# Side-chain replacements in a minibinder against 5-formyltetrahydrofolate cyclo-ligase

Target, 5-formyltetrahydrofolate cyclo-ligase from Ilumatobacter sp.: MRVLRRSVADPVERSRAIVRQLRSMPDVQRADTVMAFTPVAGEPDVTELMVHGGVLPEHEPDPASVDVVIVPGLAFTPRGDRLGQGGGWYDRFLAGLRPDAVTIGVGFHEQVVDHLPVESHDIRLHHIVTA

Starting binder: DDRRVDVPFPPFVLPNGWPIGAFFFRKGGVPPEEFRRRLLERLERHFEEMEERYREFLRRRGVSEAEREELLREFREEYEERRRRLQ

Predicted structure:
Amino acid sequence: MRVLRRSVADPVERSRAIVRQLRSMPDVQRADTVMAFTPVAGEPDVTELMVHGGVLPEHEPDPASVDVVIVPGLAFTPRGDRLGQGGGWYDRFLAGLRPDAVTIGVGFHEQVVDHLPVESHDIRLHHIVTA
Amino acid sequence: DDRRVDVPFPPFVLPNGWPIGAFFFRKGGVPPEEFRRRLLERLERHFEEMEERYREFLRRRGVSEAEREELLREFREEYEERRRRLQ
């Protein structure tokens, strides 16, 4: 199934709404290390979370060092399923997280669908935040 | 119309598959202006390698030279757009 790269209505305003939601989450507020992403077209821009400083690692960080992971995706379900763009990097990284780490998918609300094909070893995200 | 090649390889990744713009924030990080400068430097430093890897990926898949050049042009356009946004 192809995901169309259409223009997103009001992406700046909606990205800010997503950032406000993320900032209100206790898990994000108390985290020492939050991993996020810089957006490509069609993804929310959550870089405003970088209030105190950002780190652009030269090497893949140890998943065990991260408290919260904020990930993009092509589509999500309300249950936390995620369809990524391919390559499998996020799926491999998520599998290495500590049990107490929190995973959050972010997207625009039209990226939420009822069902996605999932396999038994796929990682479900703890939260999906949209606007 | 299915003229575009459906290629699963994401072109904006480092050699180990790491998404080039993945980052985190924590105590001791750099301010947003310096972060943007470092990301731009990373993009520029890795651009030729990413383009070469994408070209070879397409060649191994049997993508015609004409289609490869079109896809590489789109890759370069996406790169330039990212550069503009970071400046």

All structures and binding effects described here were computed, and none was measured.

## 1. Phe24→Ile/Phe25→Leu

Within the binder, Phe24→Ile/Phe25→Leu increased predicted affinity, and this mutant became the template, the best design so far. Both strand positions kept their backbone hydrogen bonds, to target Val55 and Val34 respectively. Ile24 still lay against target Met35 and Pro57 but gave up Thr33 and Pro61, while Leu25 retained target Val34, Leu49 and Met50. Aliphatic side chains apparently sufficed, although the replacements were not tested separately.

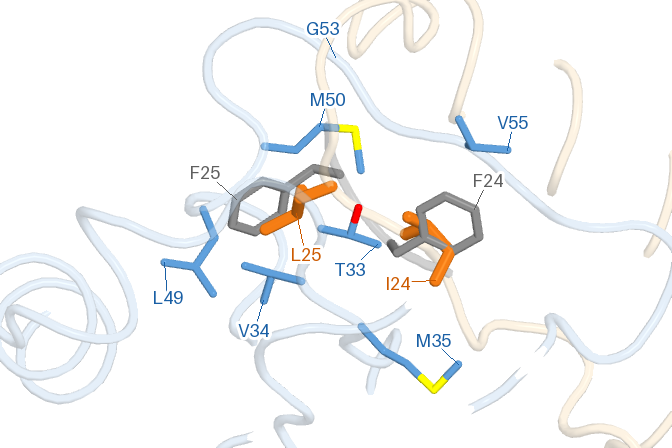
Phe24→Ile/Phe25→Leu near target Val34, Met35, Leu49 and Val55, with old side chains gray, new ones orange and target residues blue. Each close-up shows one of several predicted models, with close polar atoms joined by dashes; the description keeps to bonds found in a majority of the models.

## 2. Trp18→Met

Trp18→Met was predicted to bind better than the template and replaced it. In this loop, methionine kept target Pro57 and Trp89 but released Met35, Glu60 and Pro61, the last of which binder Ile24 picked up. A flexible chain may have fitted more easily than the rigid indole.

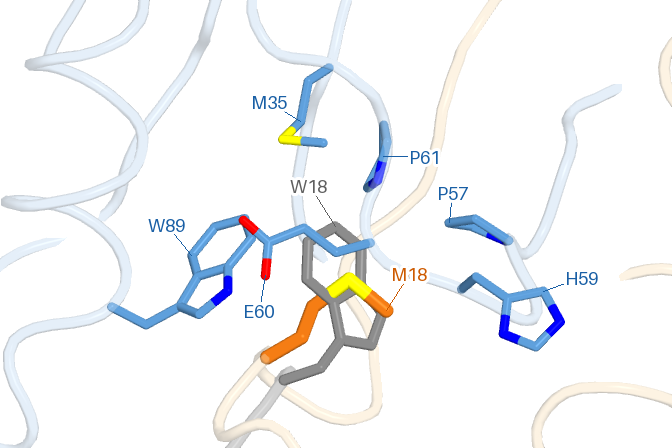
Trp18→Met with target Met35, Pro57, Glu60, Pro61 and Trp89.

## 3. Gly21→Asn

Gly21→Asn greatly weakened predicted affinity and was dropped. The loop residue remained hydrogen-bonded to target Thr38 and added side-chain packing there, while binder Arg82 lost target Val40. These changes did not explain so large a penalty, though glycine's backbone freedom may have mattered.

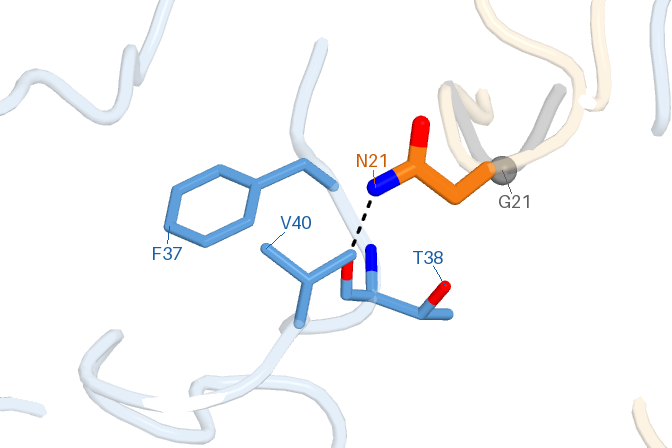
Gly21→Asn with target Phe37, Thr38 and Val40.

## 4. Leu39→Glu

Relative to the template, Leu39→Glu probably bound far worse and was discarded. Leu39, in the binder's first helix, had rested on target Thr38 and Leu56, and the mutant could not be placed reliably. Burying a carboxylate against this largely nonpolar patch was likely costly.

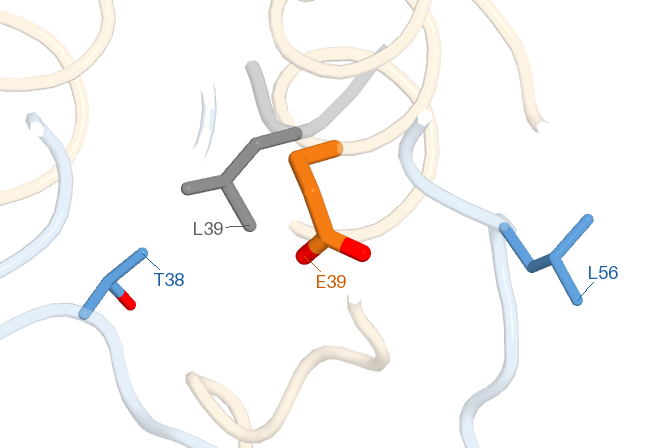
Leu39→Glu with target Thr38 and Leu56.

## 5. Val30→Ala

Val30→Ala did not appreciably alter predicted affinity, so the template stayed. The loop's backbone hydrogen bond to target Gly54 survived, suggesting that the side chain mattered little. Binder Ile24 and Pro32 lost target Pro61 and Met50, respectively, at no evident cost.

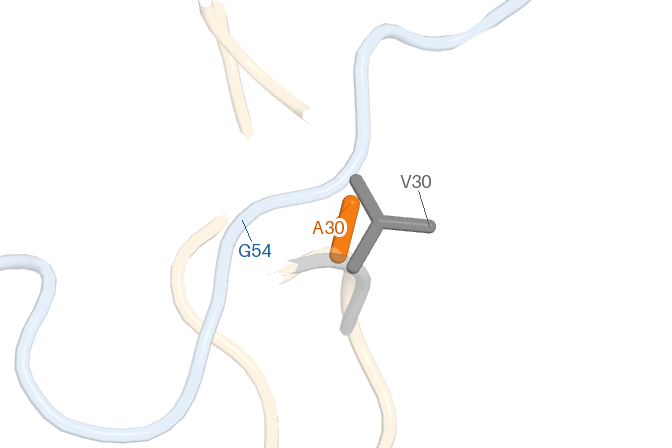
Val30→Ala with target Gly54.

## 6. Phe9→Trp/Met18→Val/Phe35→Tyr

Phe9→Trp/Met18→Val/Phe35→Tyr was judged far worse in predicted binding and was set aside. In the template, loop residue Phe9 had touched target Gly87, Met18 had met Pro57 and Trp89, and helical Phe35 had covered Thr38, Met50, Gly54 and Leu56. No dependable complex emerged, and this mutant alone could not show which replacement was responsible.

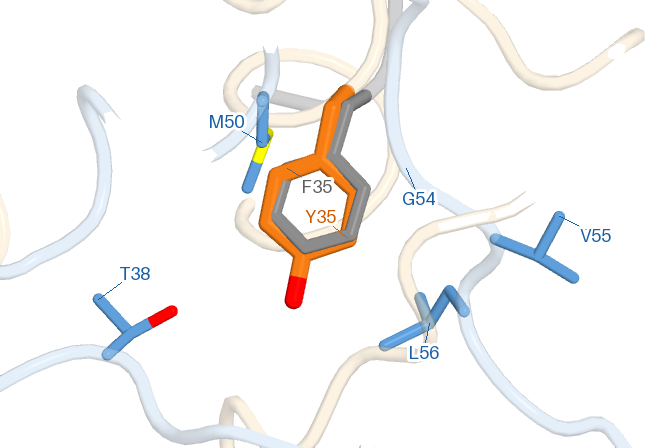
Phe35→Tyr with target Thr38, Met50, Gly54, Val55 and Leu56.

## 7. Phe35→Tyr

Phe35→Tyr alone sharply lowered predicted affinity and was not kept. The binding arrangement again became uncertain, so this replacement could account for the preceding result. The pocket around target Met50 and Leu56 probably offered the added hydroxyl neither room nor a hydrogen-bond partner.

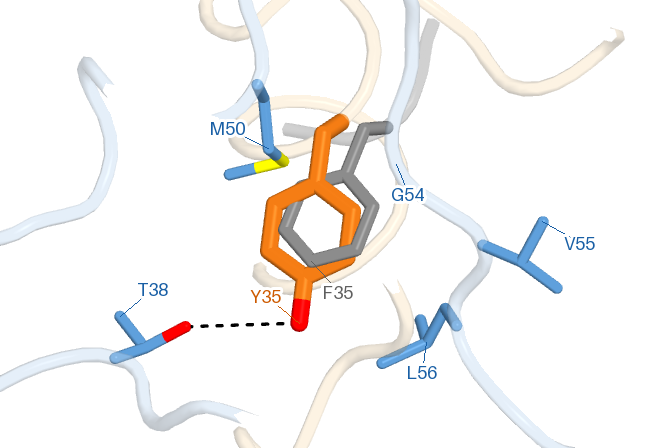
Phe35→Tyr in the site formed by target Thr38, Met50, Gly54, Val55 and Leu56.

## 8. Arg42→Lys

Arg42→Lys was expected to bind about as well as the template, which was retained. From the first helix, lysine reproduced arginine's packing on target Leu56 and its hydrogen bond to the Pro57 backbone. Either long chain with a donor at its tip seemed adequate.

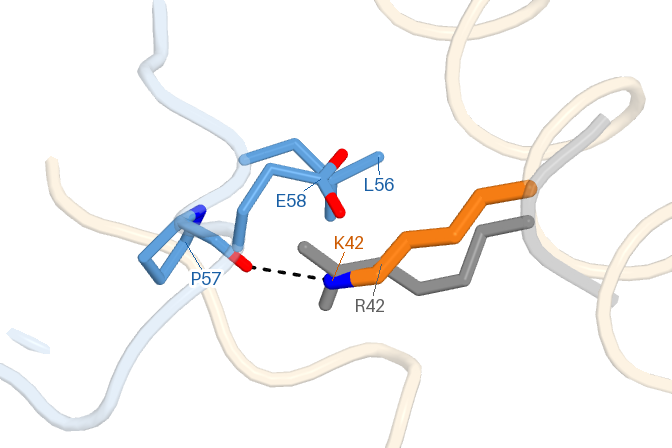
Arg42→Lys with target Leu56, Pro57 and Glu58.

## 9. Gly21→Asn/Val30→His/Phe35→Leu

Gly21→Asn/Val30→His/Phe35→Leu raised predicted affinity and became the template. Leu35 kept target Met50 and Gly54 and gained Val55, leaving Thr38 and Leu56. Asn21 and His30 preserved the hydrogen bonds to target Thr38 and Gly54, and binder Arg26 gained a backbone bond to target Gly53. Since Asn21 had fared badly alone, the other replacements presumably offset or relieved its cost, but neither was isolated.

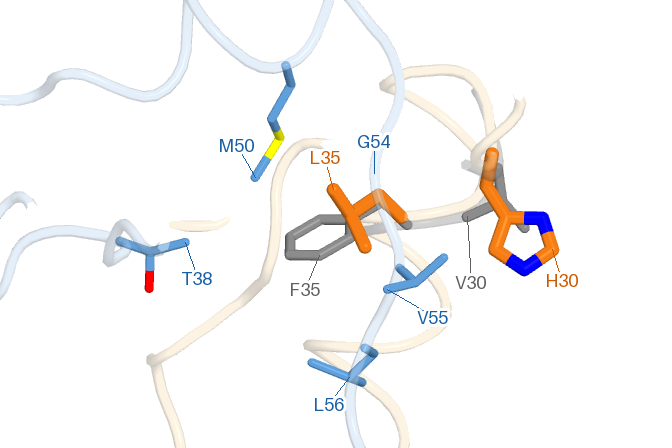
Phe35→Leu and Val30→His with target Thr38, Met50, Gly54, Val55 and Leu56.

## 10. Asn16→Asp/Asn21→Gly

The modelled binding of Asn16→Asp/Asn21→Gly was better still, and both replacements were carried forward. Loop residue 16, previously only grazing the target, formed a hydrogen bond to the backbone of target Glu60 despite the nearby like charge. Gly21 maintained the bonds to target Thr38, and binder Leu39 regained contact with that residue. The gain agreed with the earlier preference for glycine, although Asp16 may have contributed.

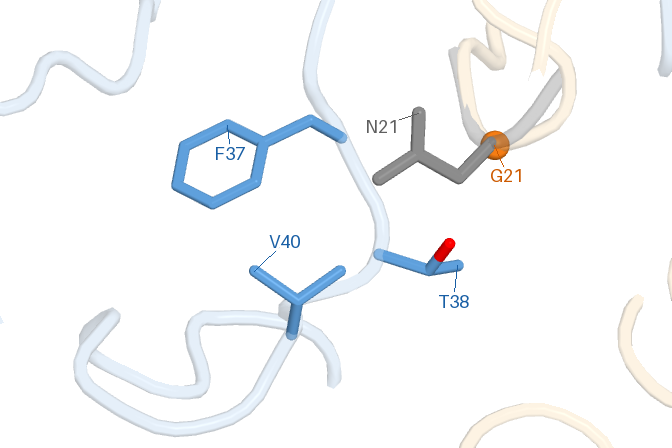
Asn21→Gly with target Phe37, Thr38 and Val40.

## 11. Gly17→Ile/Arg26→Lys/Arg38→Tyr

Gly17→Ile/Arg26→Lys/Arg38→Tyr cut predicted affinity severely and was rejected. In the loops, Ile17 stayed marginal to target Trp89, while Lys26 kept the backbone bond to target Gly53 but lost Val55. Helical Tyr38 met target Leu56 as arginine had. Binder Asp16 traded its bond to target Glu60 for a salt bridge with Arg92, and binder Pro10 left target Gly86 and Gly87, suggesting a loop rearrangement.

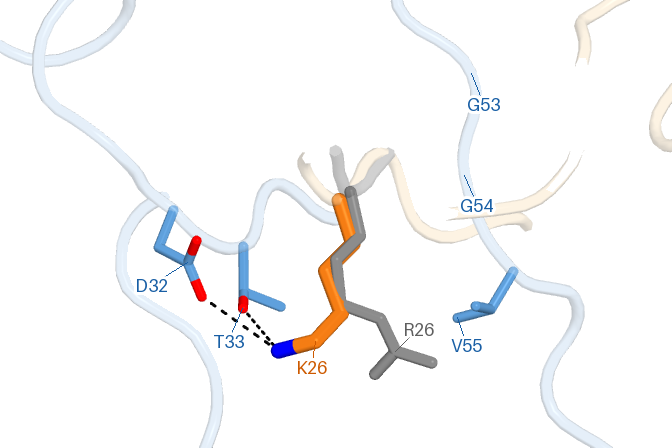
Arg26→Lys with target Thr33, Gly53, Gly54 and Val55.

## 12. Phe23→Val/Leu39→Pro

Phe23→Val/Leu39→Pro probably bound much more weakly than the template and was not adopted. No reliable binding mode was found. Valine was likely too short to replace the strand's Phe23 against target Ala36, Phe37, Thr38 and Met50, and proline could have distorted the helix facing target Leu56. Either might have sufficed.

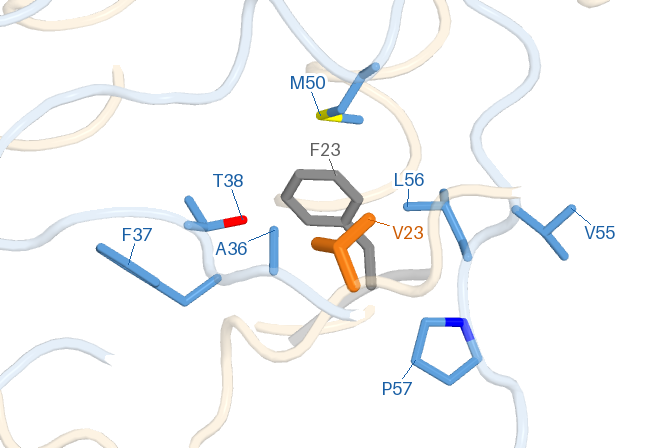
Phe23→Val with target Ala36, Phe37, Thr38, Met50 and Leu56.

## 13. Ala22→Leu/Glu78→Trp

Ala22→Leu/Glu78→Trp decreased predicted affinity, leaving the template unchanged. Strand residue 22, formerly in slight contact, now reached target Met35, Pro61, Trp89 and Tyr90. Trp78, in the second helix, added target Ala41 to Val40. However, binder Pro10 lost target Gly86 and Gly87, and Asp16 lost its bond to target Glu60, so the extra bulk may have displaced the loop.

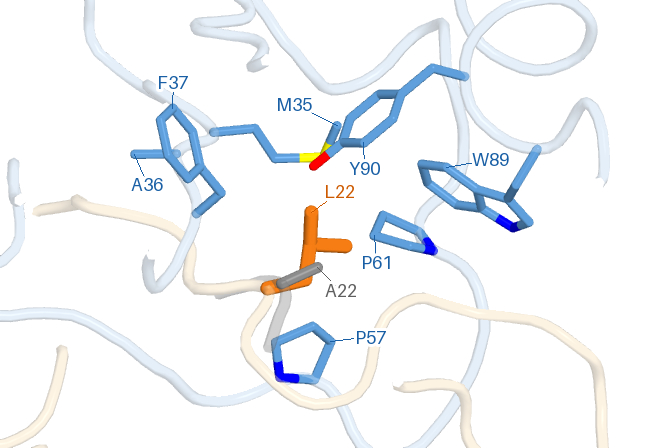
Ala22→Leu with target Met35, Pro61, Trp89 and Tyr90.

## 14. Ile24→Glu/Lys27→Gln

Ile24→Glu/Lys27→Gln was rated far below the template in predicted binding and was dropped. Glu24 kept the backbone bond to target Val55 but lost Met35 and placed a charge among Thr33, Val55, Pro57 and Pro61, a plausible penalty. Loop residue 27 remained peripheral, near target His52. The salt bridge from binder Arg45 to target Glu58 also disappeared.

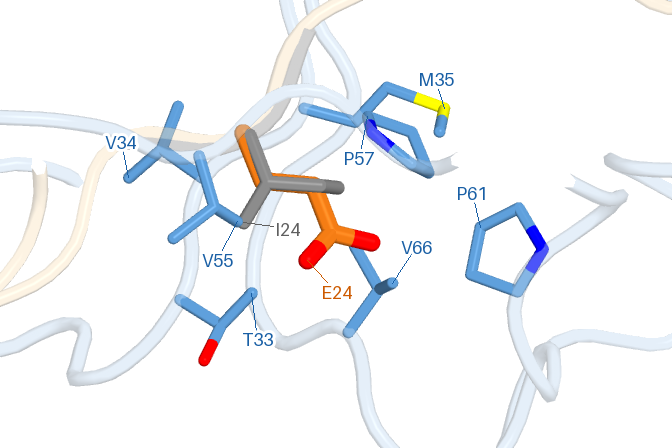
Ile24→Glu with target Thr33, Met35, Val55, Pro57 and Pro61.

## 15. Leu25→Met/Arg85→Lys

Leu25→Met/Arg85→Lys weakened predicted affinity and was not retained. Met25 added target Met50 to the existing Val34 and Leu49 contacts, whereas Lys85, in the second helix, lost target Pro39. Binder Ile24, Pro32 and Arg36 also lost interactions with target Val55, Val51 and Thr47, respectively. These losses may have outweighed the gains.

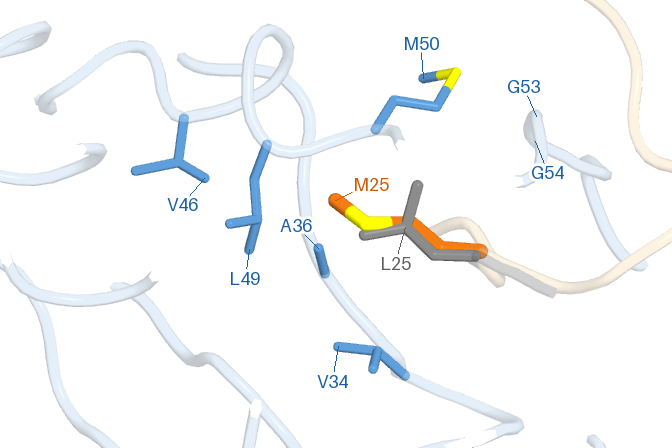
Leu25→Met with target Val34, Leu49 and Met50.

## 16. Val13→Lys/Phe23→Gly/Gly29→Pro

Compared with the template, Val13→Lys/Phe23→Gly/Gly29→Pro was expected to bind far worse and was discarded. Its position on the target was unresolved. Loop residues 13 and 29 had made little or no contact, so removal of the Phe23 ring from target Ala36, Phe37, Thr38 and Met50 was the likeliest cause. Proline may also have strained its loop.

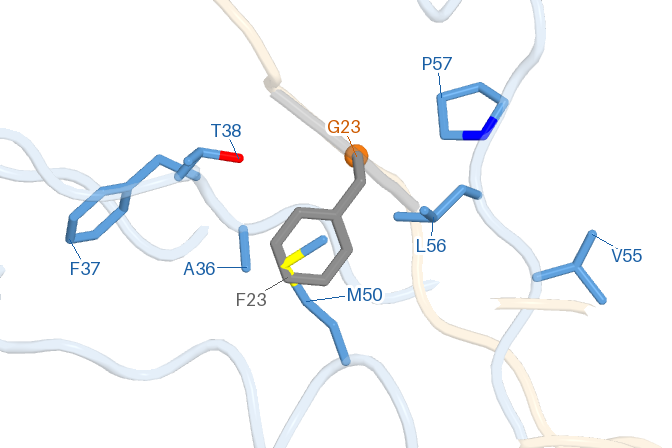
Phe23→Gly with target Ala36, Phe37, Thr38 and Met50.

## 17. Leu14→Phe/Glu78→Lys

Leu14→Phe/Glu78→Lys reduced predicted affinity, and the template stood. Leu14 had brushed target Glu58 from the loop and Glu78 had leaned on target Val40, but neither new side chain held a stable contact. Binder Pro10 again left target Gly86 and Gly87, so looser peripheral packing may explain the decline.

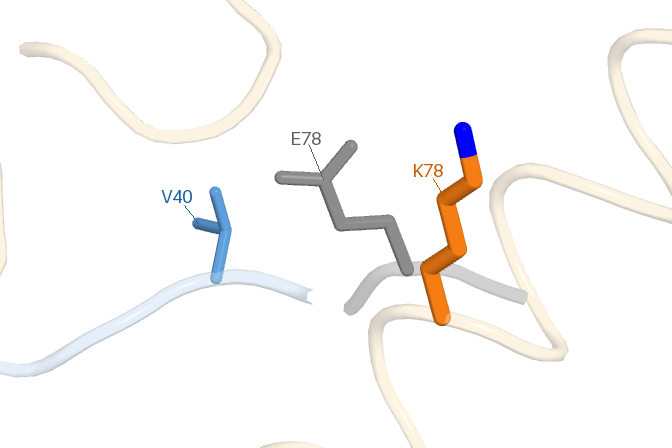
Glu78→Lys with target Val40.

## 18. Pro10→Leu/Leu14→Tyr/Arg85→Glu

Pro10→Leu/Leu14→Tyr/Arg85→Glu showed much poorer computed binding and was set aside. Leu10 gave up target Gly86 and Gly87, and Tyr14 found no lasting partner. Glu85 left target Pro39 and lay near Asp45, where repulsion was possible. Binder Asp16 and Arg45 also lost their polar links to target Glu60 and Glu58. No single replacement could be blamed.

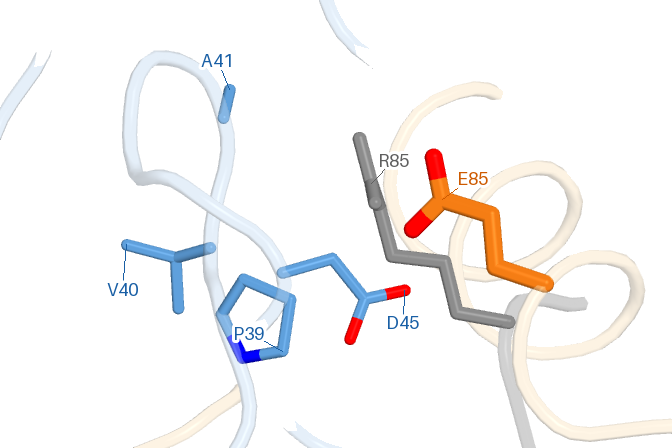
Arg85→Glu with target Pro39, Val40, Ala41 and Asp45.

## 19. Leu39→Phe/Arg85→Ile

Leu39→Phe/Arg85→Ile lowered predicted affinity and was not carried forward. Phe39 added target Met50 to Thr38 and Leu56, Ile85 kept target Pro39, and binder Pro10 lost target Gly86. The contacts offered no clear explanation, although the ring may have crowded the site.

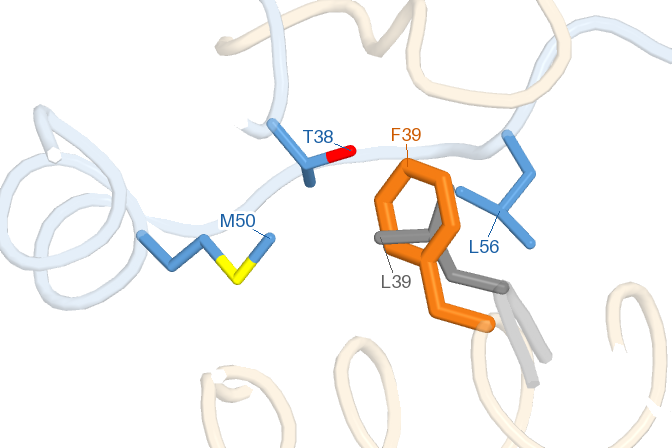
Leu39→Phe with target Thr38, Met50 and Leu56.

## Final design and target preferences

The best design was mutant 10, predicted to bind far better than the start through a confidently modelled interface. It carried Asn16→Asp/Trp18→Met/Phe24→Ile/Phe25→Leu/Val30→His/Phe35→Leu.

Final binder: DDRRVDVPFPPFVLPDGMPIGAFILRKGGHPPEELRRRLLERLERHFEEMEERYREFLRRRGVSEAEREELLREFREEYEERRRRLQ

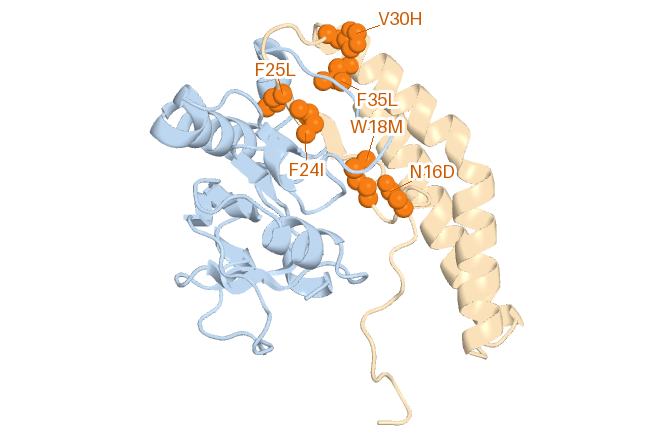
The final complex, with the target pale blue, the binder pale orange and side chains differing from the start as orange spheres.

The predictions favored a binder whose residues 21 to 26 formed backbone hydrogen bonds with target Thr38, Ala36, Val55, Val34 and Gly53. Along this stretch they favored glycine at 21, the phenylalanine ring at 23, and isoleucine and leucine at 24 and 25, although the evidence for the last three came from combined replacements. Methionine was preferred to tryptophan at binder position 18, beside target Pro57 and Trp89.

On the first helix, medium-sized nonpolar side chains at 35 and 39 suited the patch around target Met50 and Leu56. Binder position 42 accepted arginine or lysine as a donor to the target Pro57 backbone, and position 30 tolerated varied side chains while its backbone bonded to target Gly54.

The predictions most clearly disfavored a hydroxyl at 35 and a negative charge at 39. Combined replacements also argued against a charge at 24, a small residue at 23, proline within the helix, and changes that pulled binder Pro10 away from target Gly86 and Gly87. Added bulk that merely reached more target residues was not enough to improve predicted binding.